Mutations in a nanobody modelled against a Micromonospora transcriptional regulator

The target was a winged helix-turn-helix transcriptional regulator from Micromonospora, or possibly one domain of it.

Target sequence: MGCCCRWQHLPDRRRRPARVAGGAPPARRVPHDLPHRAVTAAPASIEEISELLRTIAHPARIRILQQLTRADACVTELSSSLQLSASHVSHQLRHLRHARLVRRYRQQGRMHYALTSVPAVSLVLDVLKHCR

Starting nanobody, numbered sequentially along the chain: QVQLVESGGGLVQAGGSLRLSCAASGSSGSIFRMGWYRQAPGKQRDFLAVIYSSGTTDYADSVKGRFTISRDNAKNTAYLQMNSLKVEDTAVYYCAARFESYDGRMYWGQGTQVTVSS

Predicted starting complex, target first:
């Protein structure tokens, strides 16, 4: 219960099962999460693959990515589950966002993080299936 | 405007099967991921299964081999086939989806009750 995105019902939408579909809309405004991102199909170069592998070759980043595979999370949730400071988690999330593997959005006054839908995430999902 | 509607819940005997559906409506484009979660009385919500637009799936250890997630992209619908049900599977089951559009929000259904009797 320490995290708003893990309870089943609500933000002010969740006082009971009559939840609005999954997340409370609305305090969210676009100013920090404007981009519409088209999925690209371009083949990855050797350099792009090397940089992806370099980005994910960090245990803390792998653990963050594993949790985000199953559900979006805020920094507090990631900090608690990984037993890392909020600043450390934010630092790792910044690397993952720079690599376009993770994006952030605001919901109910909190910043949440999610996997993106860029083609590299498909490869990351396959890699993560080999973790225990 | 986007809504997720779960259906297919109900009462079933232990060892039986149910198939849950989660249909997305509204104008949001293609679904990037859909997942199933459940919450039993007095417990925290548990992850069960997820399917991505790539076709990649993942399952909680507690349901591997018994539950199968699938999707029908033409209908924007995900399914959870639940076999070999046990009394401990009794819970409210929720679906959640993220669309590939720029909003990127997670949308949640209202939940459907599954009750497994011995």
């Amino acid at each position: 219960m320490g995290c708003c995105c893990r309870w089943q019902h609500l933000p002010d939408r969740r006082r009971r099962p009559a939840r609005v579909a999954g997340g409370a809309p609305p305090a969210r405004r676009v100013p920090h999460d404007l981009p519409h991102r088209a999925v690209t199909a371009a083949p990855a170069s050797i350099e792009e693959i090397s940089e992806l592998l370099r980005t994910i070759a960090h245990p803390a980043r792998i653990r963050i990515l594993q949790q985000l595979t199953r559900a979006d999370a805020c920094v507090t949730e990631l900090s608690s589950s990984l037993q890392l400071s909020a600043s450390h988690v934010s630092h790792q999330l910044r690397h993952l966002r720079h690599a376009r593997l993770v994006r952030r959005y605001r919901q109910q006054g909190r910043m949440h993080y999610a996997l993106t839908s860029v083609p590299a995430v498909s490869l990351v999902l396959d890699v993560l299936k080999h973790c225990r | 405007q986007v809504q997720l509607v779960e259906s297919g819940g109900g009462l079933v005997q232990a060892g039986g099967s149910l198939r849950l559906s989660c249909a997305a409506s509204g104008s949001s484009g293609s679904i990037f991921r859909m997942g199933w979660y459940r919450q039993a009385p007095g417990k925290q919500r548990d992850f069960l299964a997820v399917i991505y637009s790539s076709g990649t799936t993942d399952y909680a250890d507690s349901v591997k081999g018994r539950f199968t997630i699938s999707r029908d992209n033409a209908k924007n619908t995900a399914y959870l086939q639940m076999n070999s049900l046990k009394v401990e599977d009794t819970a409210v089951y929720y679906c959640a989806a993220r669309f590939e559009s720029y909003d990127g929000r997670m949308y949640w259904g209202q939940g459907t009750q599954v009750t497994v009797s011995s």

All structures and binding changes described here were predicted by computation, and none was observed experimentally.

The first design introduced D58E in the nanobody's CDR2, where Asp58 formed a salt bridge with target Arg70. Carrying it, the binder was predicted to interact more weakly than the starting baseline. Glu58 kept the bridge and hydrogen-bonded to target Thr69, but the pose shifted and binder Tyr59 lost its backbone hydrogen bond to Arg70. The extra methylene may have upset the spacing.

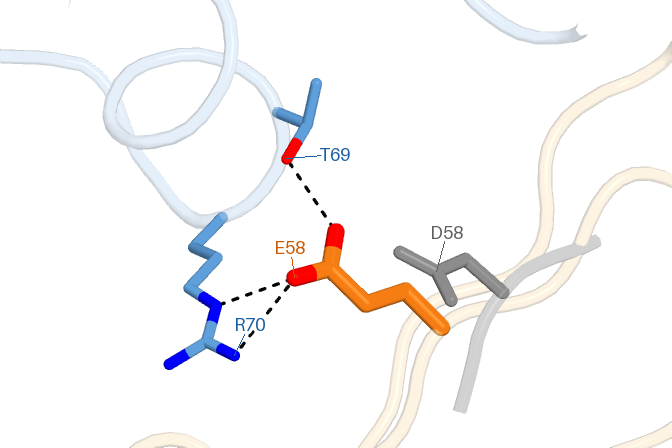
D58E beside target Thr69 and Arg70, with the old side chain gray, the new one orange and the target's residues blue. Each close-up shows one of several predicted models, with close polar atoms joined by dashes; the text counts only contacts that most of the models share.

E100Y replaced a CDR3 glutamate that only grazed target Ser117. In the model, it appeared to leave the binder far worse at binding. No reliable pose emerged, so the contacts could not explain the result.

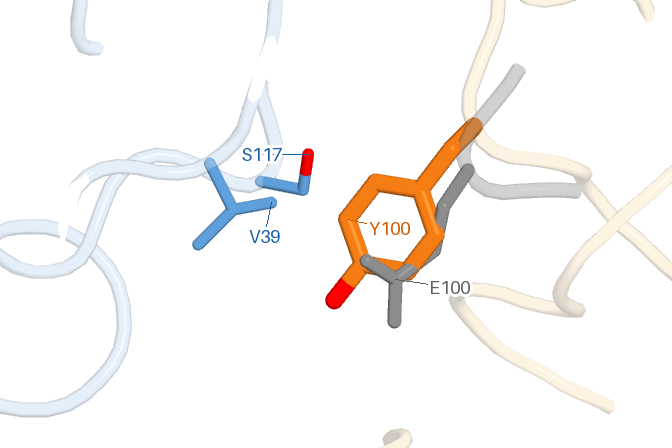
E100Y laid onto the earlier pose, with target Val39 and Ser117.

Y102P altered a CDR3 tyrosine that had no stable target contact. Here the mutation raised predicted binding, and the design became the baseline. Pro102 made a backbone hydrogen bond to target Arg103, while binder Arg105 settled against target Tyr105 and binder Met106 against Ala71 and Asp72. Removing a bulky, unengaged ring may have let the loop seat more closely.

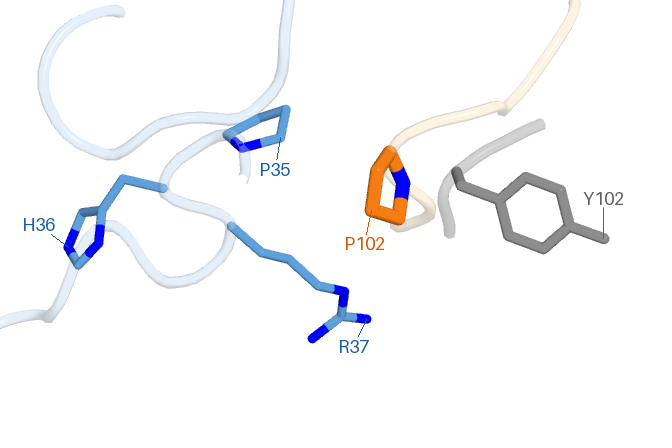
Y102P with target Pro35, His36 and Arg37.

S54N/G104S changed Ser54 in CDR2, which brushed target Ser122 and Leu125, and Gly104 in CDR3, whose backbone hydrogen-bonded to target Arg103. Predicted affinity improved, and both mutations joined the baseline. Asn54 hydrogen-bonded to target Ser122 and lay against Val118, while Ser104 preserved the backbone bond. Binder Phe32 also reached Val118, and binder Tyr52 moved from Leu125 to Val121, although Pro102 lost its bond to Arg103. The longer amide plausibly helped, but the two mutations were not tested separately.

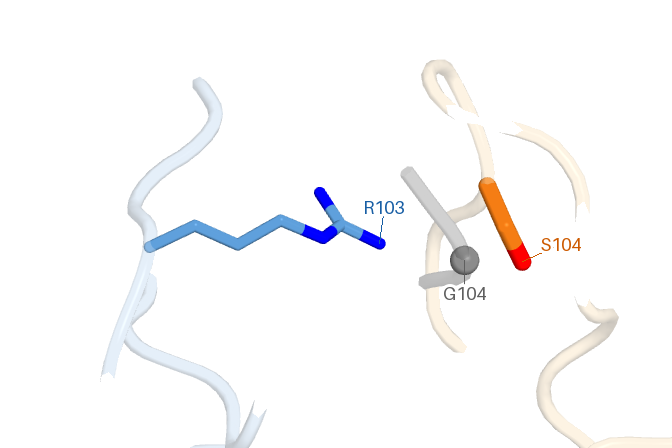
G104S with target Arg103.

N54V then replaced the asparagine that engaged target Val118 and Ser122. With valine there, the modelled interaction was weaker than the baseline's. Val54 scarcely reached Ser122 and Leu125, and the contacts of binder Phe32 with Val118 and Tyr52 with Val121 disappeared. Valine cannot hydrogen-bond through its side chain, which suggested that a polar group suited this position in the baseline's pose.

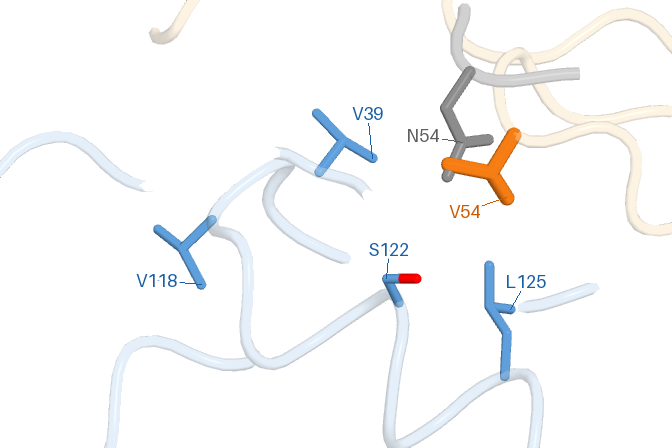
N54V with target Val118, Ser122 and Leu125.

D103S changed a CDR3 aspartate in marginal contact with target Arg19. The binder appeared no better or worse at binding in the model, and the baseline stood. The pose shifted and Ser103 found no lasting partner, implying that the charge had contributed little.

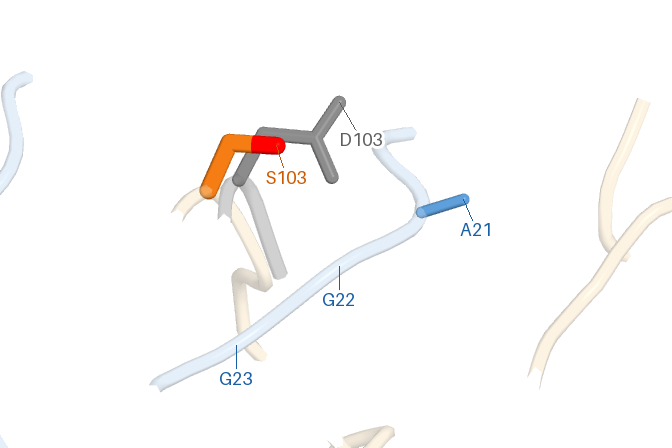
D103S near target Ala21, Gly22 and Gly23, with the old binder laid onto the new pose.

D103W put a large aromatic ring in place of the same lightly engaged aspartate. This kept predicted binding steady and was not adopted. Trp103 rested on target Pro31 in a shifted pose, with no evident benefit. The position seemed tolerant of very different sizes.

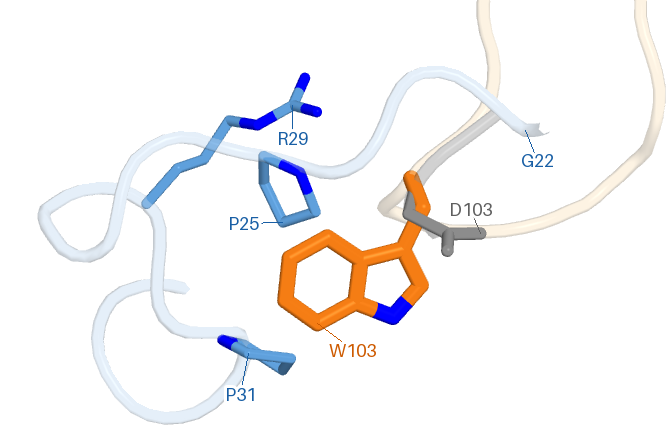
D103W near target Pro25, Arg29 and Pro31, with the old binder laid onto the new pose.

D58G/S101D removed the side chain bridging to target Arg70 and replaced a CDR3 serine that grazed target Arg103. Computed affinity fell below the baseline's. Neither new residue held a target contact, and binder Phe32 and Asn54 slipped off Val118. Loss of the salt bridge was a likely cause, although S101D could also have contributed.

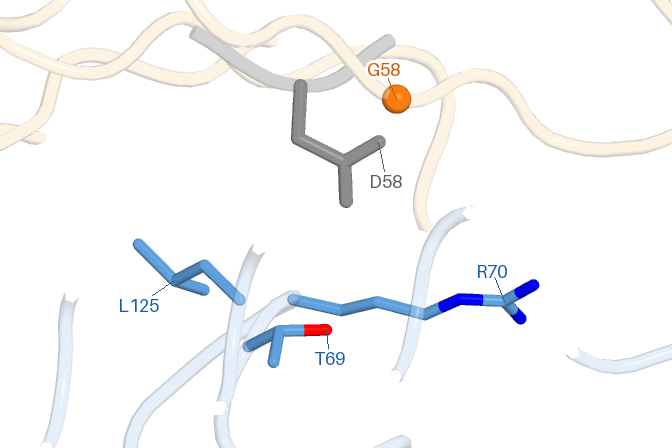
D58G with target Thr69, Arg70 and Leu125.

R33S shortened a CDR1 arginine that formed a salt bridge with target Asp72 and a hydrogen bond to the backbone of Leu68. The resulting binder was predicted to interact far more weakly than the baseline. Ser33 reached neither partner, and framework Tyr37 lost its packing against target Ala71. The long, charged side chain had probably anchored the nanobody to this part of the target.

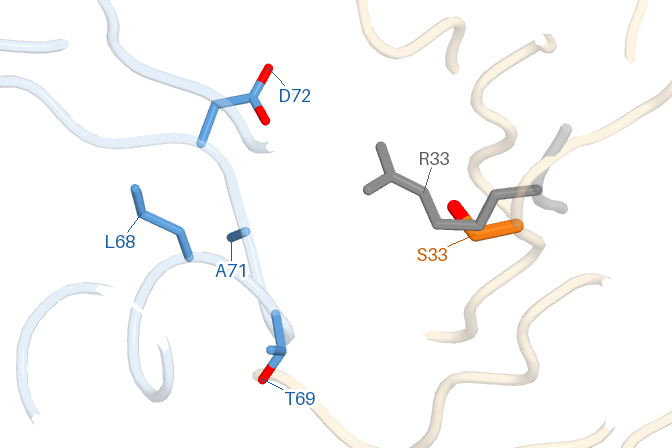
R33S with target Leu68, Thr69, Ala71 and Asp72.

P102Q exchanged the CDR3 proline, by then only lightly touching target Arg103. In the model it left binding essentially unchanged, and proline was retained. Gln102 made no persistent contact. The earlier gain at this position therefore seemed to owe more to losing tyrosine than to proline's rigidity.

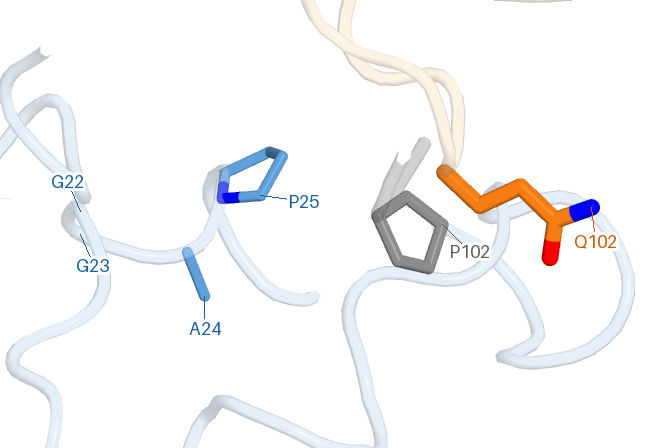
P102Q with target Gly22, Gly23, Ala24 and Pro25.

R33K offered a different cation in place of the arginine that held target Leu68 and Asp72. Here predicted binding dropped, though less than with serine. Lys33 kept both interactions in a shifted pose, so the contacts alone did not explain the loss. Arginine's planar guanidinium group may serve both partners with better geometry than a single ammonium group.

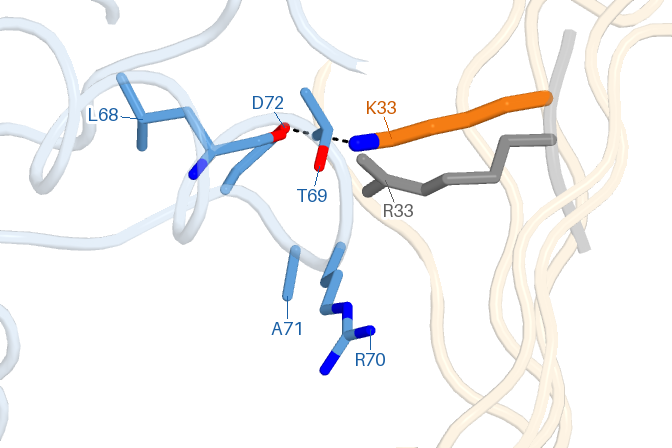
R33K with the target segment from Leu68 to Asp72.

F32L/Y59W altered Phe32 in CDR1, which lay across target Thr116, Ser117 and Val118, and Tyr59 in CDR2, whose backbone bonded to target Arg70. Predicted affinity worsened greatly. Trp59 kept the backbone bond, but Leu32 had no steady contact, and binder Tyr52 lost its packing on Thr69 and Val121. Leucine may have been too small to cover the patch, although an effect of tryptophan could not be excluded.

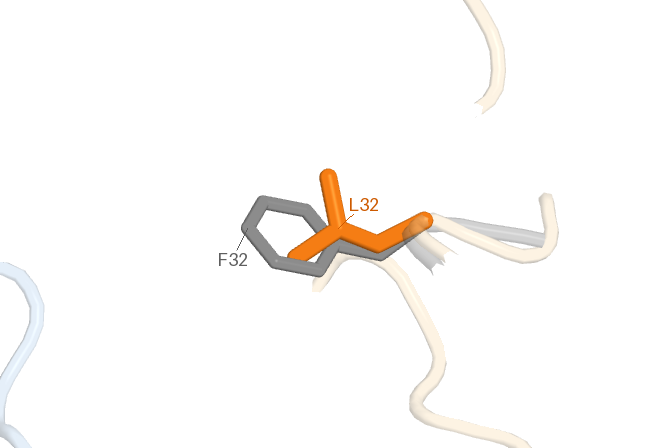
F32L, with the old binder laid onto the new pose and no target residue near enough to draw.

R98K changed a CDR3 arginine that bridged to target Asp72 and hydrogen-bonded to the backbone of Leu115, while lying close to the like charge of target Arg103. Carrying lysine, the binder formed a far weaker modelled interaction than the baseline. Lys98 retained only the salt bridge, and packing elsewhere on target Ala71, Val118 and Val121 was lost. Keeping a positive charge without the backbone bond may have been a poor exchange in a site bordered by arginine.

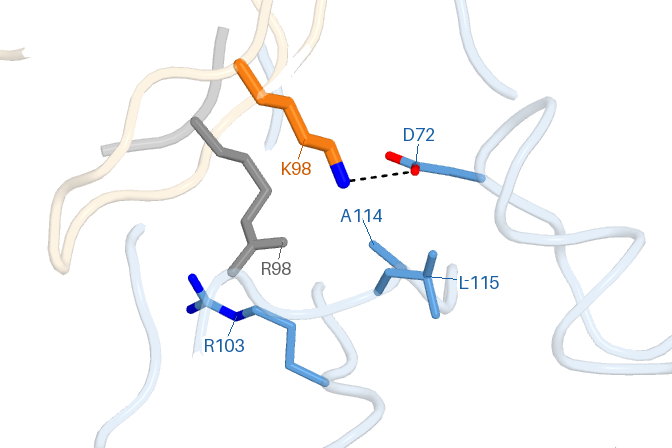
R98K with target Asp72, Arg103, Ala114 and Leu115.

F32Q/P102I replaced the ring covering target Thr116 to Val118 and the proline that brushed target Arg103. The pair appeared to leave the modelled binder much worse at binding. Gln32 only grazed Thr116, Ile102 had no stable partner, and binder Asn54 lost hold of Val118 and Ser122. Because position 102 had tolerated glutamine, suspicion fell mainly on the loss of phenylalanine, though neither mutation was isolated.

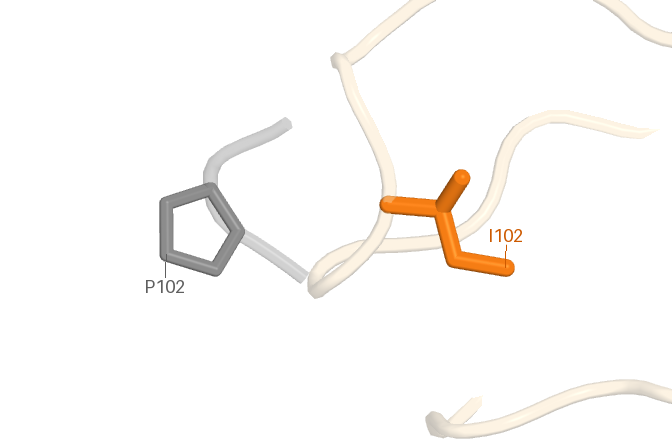
P102I, with the old binder laid onto the new pose and no target residue near enough to draw.

R98N substituted a short, neutral amide for the arginine lying among target Asp72, Arg103 and Leu115. Here the mutation raised predicted binding and was carried into the baseline. Asn98 hydrogen-bonded to Asp72, and binder Arg33 gained a bond to the Thr69 backbone and packing on Ala71. Binder Tyr52 returned from Val121 to Leu125, while Phe32 and Asn54 left Val118. Unlike lysine, asparagine engaged Asp72 without a positive charge, probably easing repulsion from target Arg103 and the binder's own Arg33.

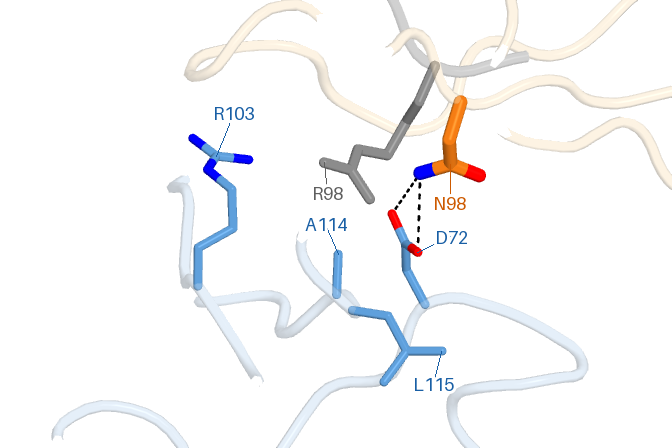
R98N with target Asp72, Arg103, Ala114 and Leu115.

D103E/R105Y changed two CDR3 residues: Asp103, now just touching target Arg103, and Arg105, which lay against target Tyr105. Computed affinity worsened, and the baseline was kept. Glu103 made no stable contact. The new tyrosine packed on target Tyr105 and Gln107, but binder Met106 lost its backbone bond to Asp72. Given the earlier tolerance at position 103, R105Y was the likelier cause, perhaps through displacement of the loop, but it was not tested alone.

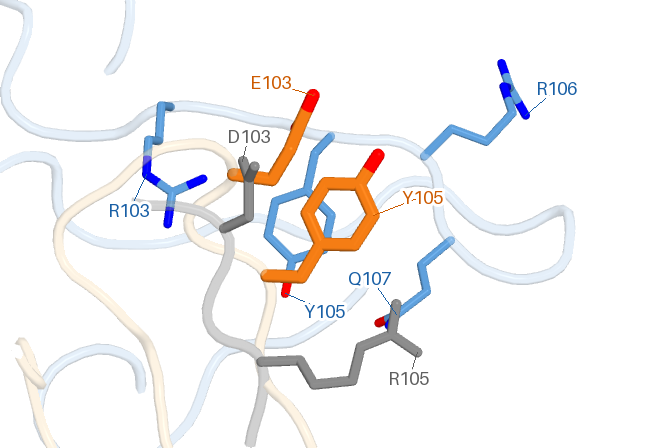
D103E/R105Y with target Arg103, Tyr105, Arg106 and Gln107.

The best design overall carried S54N/R98N/Y102P/G104S. It was predicted to bind far better than the starting nanobody, and its interface was modelled with confidence.

Final sequence: QVQLVESGGGLVQAGGSLRLSCAASGSSGSIFRMGWYRQAPGKQRDFLAVIYSNGTTDYADSVKGRFTISRDNAKNTAYLQMNSLKVEDTAVYYCAANFESPDSRMYWGQGTQVTVSS

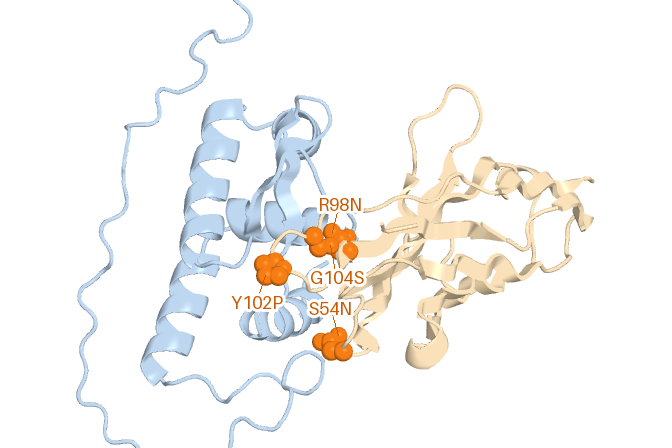
The final complex, with the target pale blue, the binder pale orange and the side chains that differ from the start shown as orange spheres.

Taken together, the predictions favored a binder centered on the target segment from Leu68 to Asp72. Binder position 33 called for arginine, to pair with Asp72 and bond to the nearby backbone, and position 98 for a neutral hydrogen-bonding partner such as asparagine. Target Arg70 was best met by a short acid, Asp58, supported by binder Tyr37, Phe47 and the backbone of Tyr59. Aromatic rings covered the flanks, with Phe32 on target Thr116 and Ser117, and Tyr52 on Thr69 and Leu125. In CDR3, binder Arg105 lay on target Tyr105, and Met106 on Ala71 and Asp72. Asparagine was preferred to valine at binder position 54, although its contacts depended on the pose, and position 103 accepted varied side chains.

The predictions argued against replacing Arg33, lengthening Asp58, or placing lysine at position 98 or tyrosine at 100 or 102. On the less direct evidence of paired mutations, they also discouraged removing Phe32, Asp58 or Arg105.